# Fitting a minibinder to the helical face of SdhE

How do you grip a surface where oily and charged side chains lie side by side? That is the problem posed by this helical site on SdhE, an FAD assembly factor from the Terrabacteria group. A tryptophan, leucines and prolines sit among acidic and basic residues. Covering the nonpolar groups can be rewarding, but covering a charge takes away its water, and that cost has to be repaid.

Here is the target: MNPQLLRHLWSLVERSQSSHLLALDDHGLVCWLLEQFVGQQPINQSEADQLHHYIRDKIPLIRDLAQEH

And here is our 94-residue starting minibinder: PSAAELARRYAERGDEAALREIVRRLERADREQLESIVRQLSSVLRELAREAAGHPDASRELLSLAEPSVHPPVSVIEAHLKRAGRTYRQAMAQ

Predicted complex (target, then binder):
């Protein structure tokens, strides 16, 4: 996975409104973050697939972060 | 004490002072220091995953948390450690 994509993902998570992130179920959270990410930085299908798997794997951590905001 | 030693204290005992010291060092670190600390944290998380091998879900999560960092915000690194510590302590208590 491109390290720059991961840095941008975590920056997006940090900028996102916590109450919105916590209101989404697993599918909604992954899709919403991907939509926001692609809106800021176009990526190819391979990168999108990799990012989808990464976000799904990190859902618990993303929710922990949102709860600490 | 090393960042690795502090991380182990936090994971094993919930030593909040150890966690605060790791965060303080990350906040003050230059690039080289940051990379060294992150490598030490990743190494400890892999050790904890091996110790939790009898708990496959916990071990898998600890390995996921141990992935090499690409310098996320310090708050994200702290969140990794907090979750790793909870996961490890819960697994070892079973």
């Amino acid at each position: 996975m491109n390290p720059q994509l991961l840095r941008h993902l975590w920056s997006l998570v940090e900028r996102s409104q916590s109450s919105h992130l916590l209101a989404l179920d697993d599918h909604g959270l992954v899709c919403w973050l991907l939509e926001q990410f692609v809106g800021q930085q176009p990526i190819n299908q391979s990168e999108a697939d990799q990012l989808h798997h990464y976000i799904r794997d990190k859902i618990p951590l993303i929710r922990d972060l949102a709860q600490e905001h | 004490p090393s960042a690795a030693e502090l991380a182990r204290r936090y994971a094993e005992r919930g030593d909040e002072a150890a966690l605060r010291e790791i965060v303080r060092r990350l906040e003050r670190a230059d690039r080289e220091q940051l990379e060294s600390i992150v490598r030490q944290l990743s190494s400890v998380l892999r050790e904890l995953a091996r110790e939790a091998a009898g708990h496959p879900d916990a071990s898998r999560e600890l390995l996921s948390l141990a992935e090499p960092s690409v310098h996320p915000p310090v708050s994200v690194i702290e969140a990794h450690l907090k979750r790793a510590g909870r996961t490890y302590r819960q697994a070892m208590a079973q």

The structures and outcomes are all predictions, with no measured affinities behind them.

The binder meets the site with its fourth helix, its fifth helix and the loop between them. We compare each mutant with the running best, which at first is the starting design. Mutations always refer to the binder.

## Helix 5 and the acidic residues opposite

We begin with R83L. The binder's R83 lies against target P60 and forms a salt bridge with target D64. The mutant ranks far lower. It has no reliable docked position, so we cannot inspect new contacts. Leucine could suit a proline neighbor, but it has nothing to offer a carboxylate, and the lost charge pairing is a likely cause.

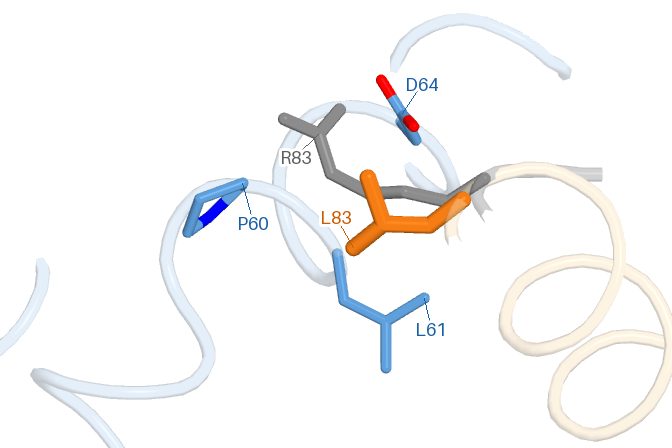
R83L with target P60, L61 and D64; in the close-ups, the old side chain is gray, the new one orange and the target's residues blue. In every panel, a dashed line is a polar contact in that particular model; the text counts only contacts that most of the models share.

Next door, K82L replaces a lysine that pairs with target E68. Predicted binding is much weaker, and the model cannot place the binder with confidence. This suggests that the glutamate needs its positive partner.

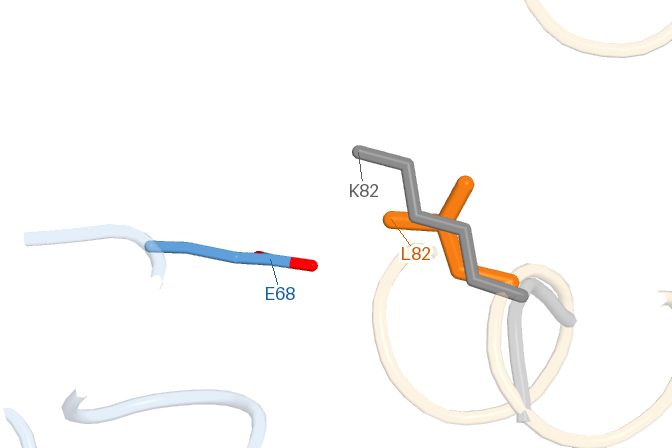
K82L beside target E68.

What about an aromatic ring in place of the arginine that spans target P60 and D64? With R83Y, the modelled interface deteriorates sharply, and no trustworthy arrangement emerges. Tyrosine can pack against proline and donate a hydrogen bond, but apparently neither ability replaces a flexible, charged side chain.

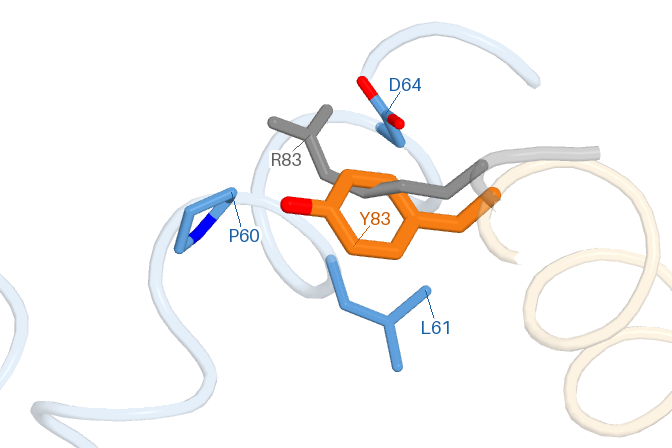
R83Y with target P60, L61 and D64.

Toward the start of the helix, V76R changes a valine that rests against target W10 and E14. This mutant falls far below the running best, with its docking uncertain. On paper, arginine could pair with the glutamate or stack on the tryptophan. My inference is that the space suits something much more compact.

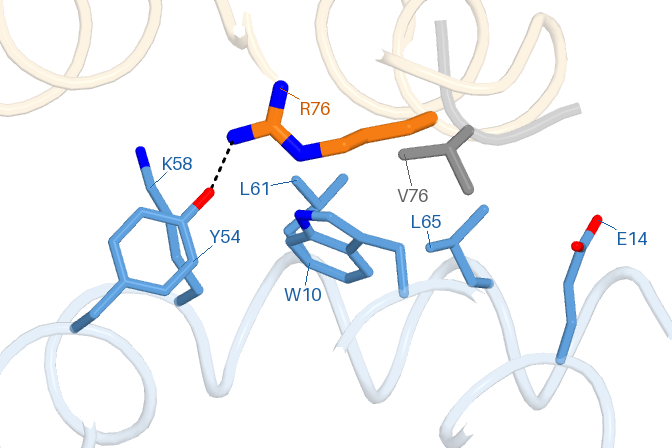
V76R among target W10, E14, Y54, K58, L61 and L65.

R86F removes the binder's other salt bridge to target D64. Predicted binding is weaker. The phenylalanine finds no lasting contact, and although binder H71 now leans on target R7, that does not make up the difference. The aspartate seems to benefit from having both arginines nearby.

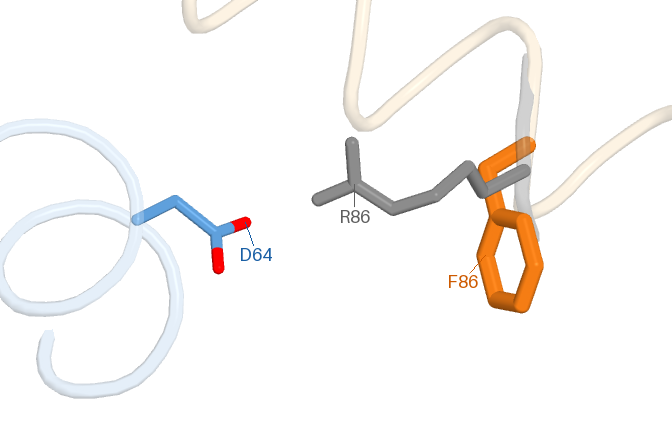
R86F near target D64.

One turn farther along comes Q90R, at a glutamine with no persistent target contact. The mutant ranks higher and becomes the running best. The arginine makes no persistent contact either, so the contacts do not explain the gain. Longer-range attraction to the target's acidic residues is possible, but that is a guess.

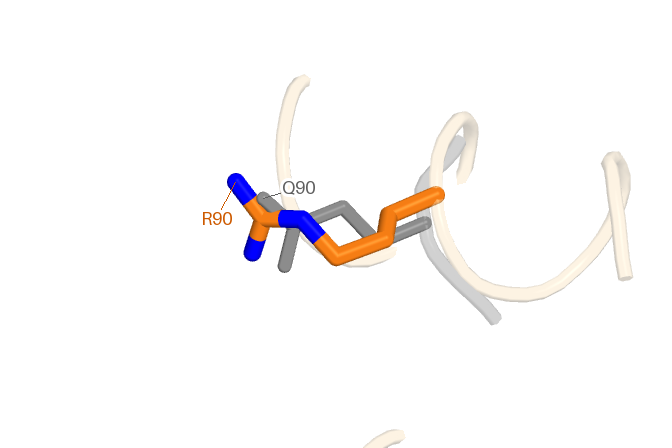
Q90R, with no target residue close enough to be drawn.

With R90 carried forward, we try V76Y, swapping the valine beside target W10 and E14 for an aromatic residue. The modelled interface deteriorates badly, and the binder has no dependable placement. Arginine and tyrosine differ in chemistry but are both much larger than valine, which points to crowding.

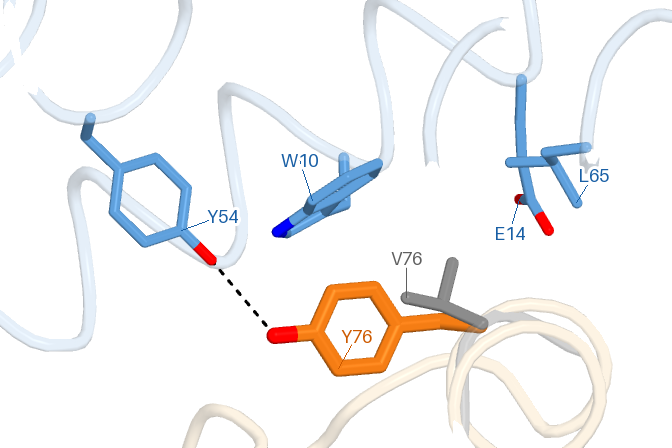
V76Y among target W10, E14, Y54 and L65.

R83G takes away the entire side chain that touches target P60 and bridges to D64. Predicted binding is far weaker, again without a convincing docked structure. Glycine can loosen a helix, but taken with leucine and tyrosine, the simplest reading is that arginine supplies something all three lack.

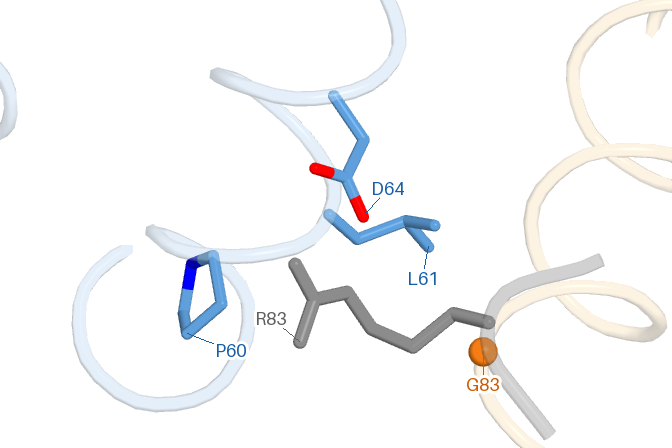
R83G with target P60, L61 and D64.

## Helix 4 and the surface around target L61

L65Y changes the binder's own L65, in helix 4, which only grazes target K58 and L61. It ranks far lower, and the model settles on no reliable complex. So slight a contact hardly explains so large a loss. Perhaps the ring does not fit, or perhaps it disturbs the binder's own packing.

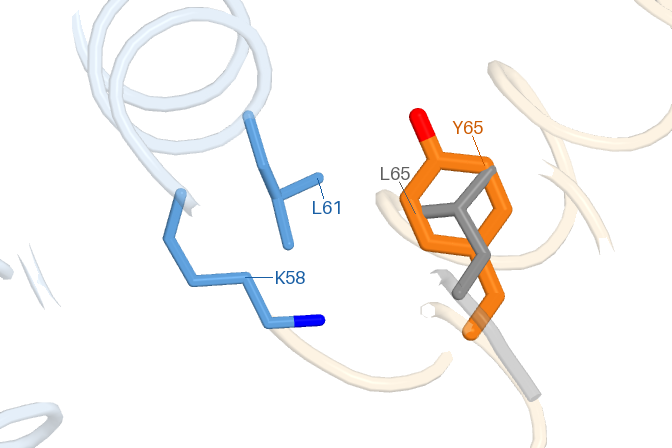
Binder L65Y beside target K58 and L61.

Helix 5 approaches the same area, with H80 resting on target L61, and here the mutation is H80M. The modelled interface improves, and we keep the methionine alongside R90. It still packs against L61, while binder P73 gains a contact with target W10. A flexible, nonpolar side chain probably matches leucine better than a polar imidazole does, and it may let the nearby loop settle closer.

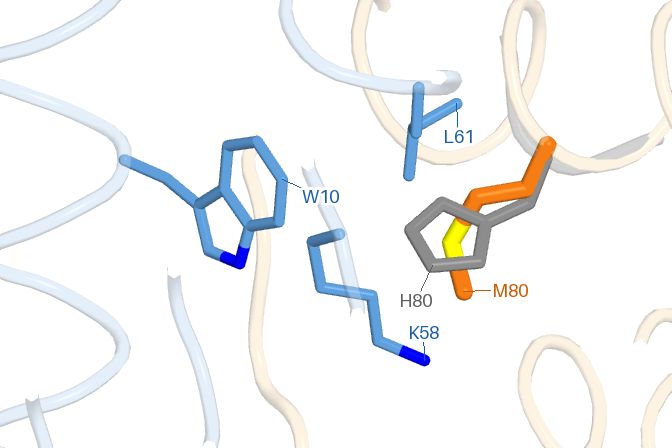
H80M with target W10, K58 and L61.

## The loop and the surface around target W10

In the loop itself, P72L replaces a proline that sits against target W10. Predicted binding is stronger, making this the running best, with R90, M80 and L72 together. Leucine preserves the tryptophan contact, and binder H71 now touches target P3 and hydrogen bonds to target R7. Removing proline's backbone constraint may let the loop fit better, so part of the benefit could come through the neighboring residue.

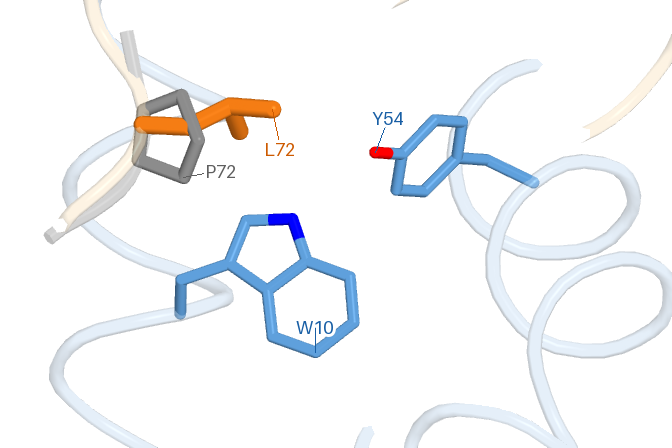
P72L with target W10 and Y54.

S75Y, early in helix 5, replaces a serine that hydrogen bonds to target E14. The ranking is essentially unchanged, and the serine stays. Tyrosine hydrogen bonds to the backbone of target W10 and lies against target E14 and L65. Those gains may simply offset the lost bond to the glutamate.

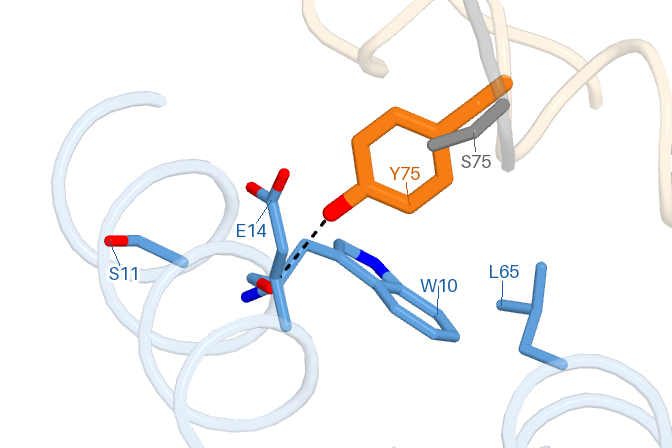
S75Y with target W10, S11, E14 and L65.

We now test V76R on the current running best, where the valine packs against target W10. The mutant ranks much lower and yields no credible docking. The mutations we have kept evidently do not make arginine acceptable here, which fits the idea of a tight space.

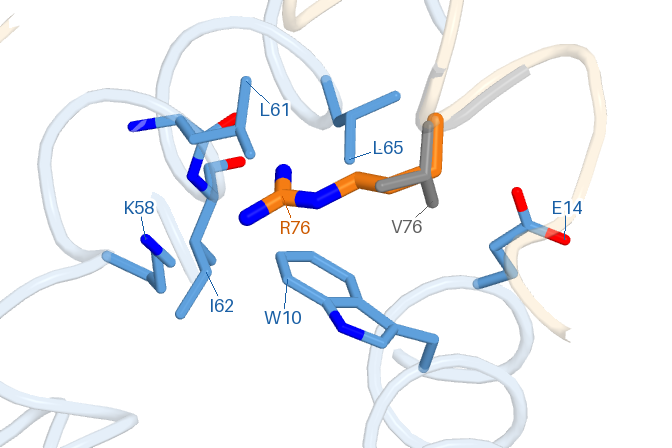
V76R laid onto the earlier design's pose, among target W10, E14, K58, L61, I62 and L65.

## Helix 5 along target P60 to E68

R83H offers an imidazole in place of the arginine that covers target P60 and pairs with D64. The modelled interface deteriorates severely. Histidine does hydrogen bond to D64, but both the salt bridge and the proline contact are gone. It is shorter and mostly uncharged at neutral pH, so a hydrogen bond alone appears to be insufficient.

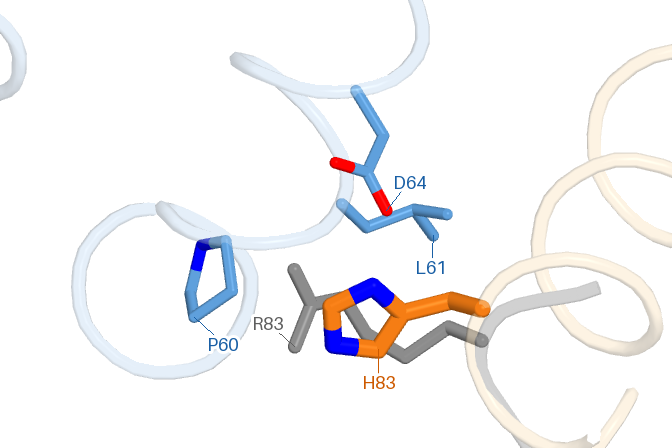
R83H with target P60, L61 and D64.

A79M enlarges an alanine that sits against target L65. This one ranks lower. Methionine reaches target L61, D64, L65 and E68, and binder R83 now also packs against D64. Why would more contact be unhelpful? Possibly the nonpolar chain crowds the acidic groups and shields them from water without offering a charge in return.

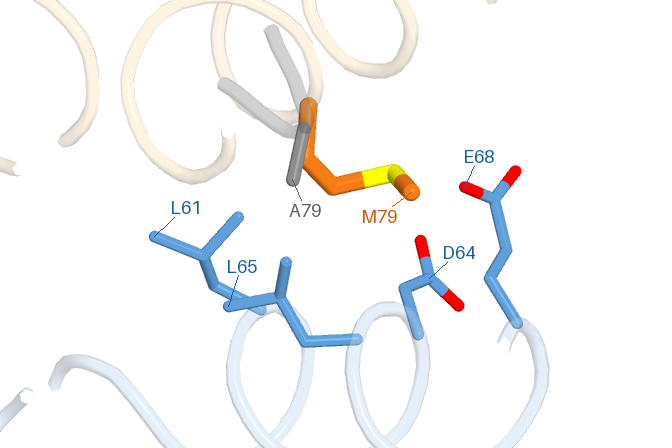
A79M among target L61, D64, L65 and E68.

R83Q puts a neutral amide where arginine meets target P60 and D64. Predicted binding drops a long way. Glutamine merely brushes target P60 and L61 and makes no bond to D64. Being polar and flexible does not seem to be enough without the charge and the reach.

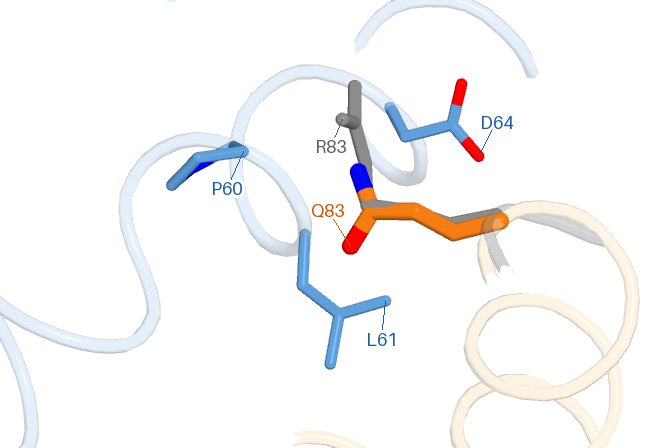
R83Q with target P60, L61 and D64.

R83K exchanges that same arginine, with its P60 packing and D64 salt bridge, for lysine. The mutant ranks lower, though the loss is milder than for the other replacements here, and we retain arginine. Lysine keeps the salt bridge and packs against both target residues. Positive charge therefore seems to supply much of what is needed, while arginine's broad guanidinium group probably gives better geometry against the carboxylate.

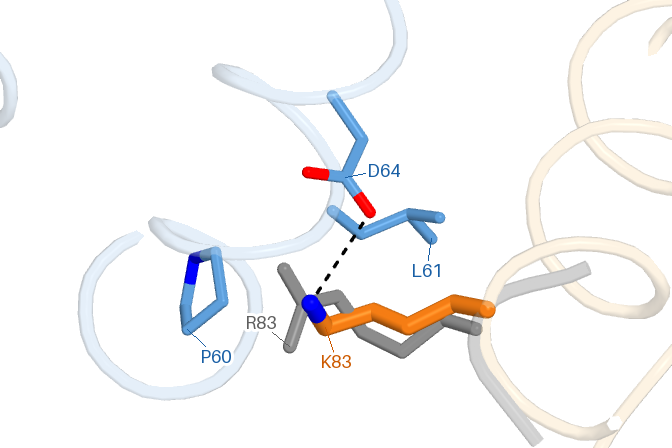
R83K with target P60, L61 and D64.

## The whole interface

The best design overall is P72L/H80M/Q90R. It ranks far above the starting design, and its interface is predicted with confidence.

Its sequence is: PSAAELARRYAERGDEAALREIVRRLERADREQLESIVRQLSSVLRELAREAAGHPDASRELLSLAEPSVHLPVSVIEAMLKRAGRTYRRAMAQ

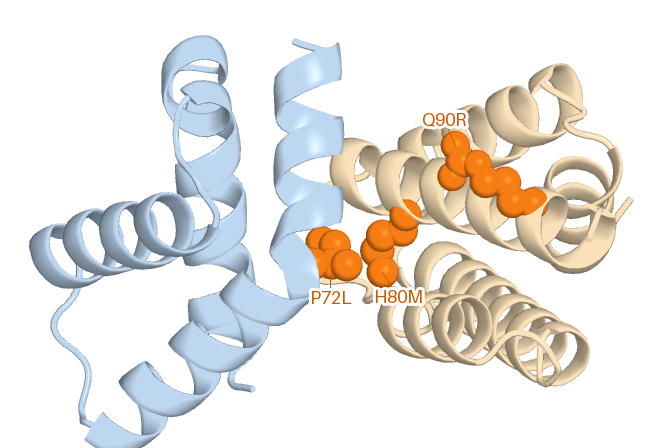
The final complex, with the target pale blue, the binder pale orange and the side chains that differ from the start as orange spheres.

So what does this target want? At its acidic residues, the predictions favor long, positively charged partners: binder K82 for target E68, and binder R83 and R86 for target D64. R83 also covers target P60, and none of the replacements tried matches it. Arginine is favored over glutamine at binder position 90 too, though no direct contact explains why.

On the nonpolar surface, the predictions favor hydrophobic side chains of the right size. Binder L72, P73 and V76 gather around target W10, M80 meets target L61, and the small A79 faces target L65.

Polar contacts complete the modelled interface. Binder H71 rests on target P3 and hydrogen bonds to R7, and binder S64 hydrogen bonds to target D57 and K58, although neither binder position was mutated. Binder S75 bonds to target E14, with tyrosine an equally ranked alternative.

The predictions argue against removing the positive charge at binder positions 82, 83 or 86, against bulky residues at 76, and against methionine at 79 or tyrosine at 65. They favor charge opposite charge and snug nonpolar packing over simply touching more of the target.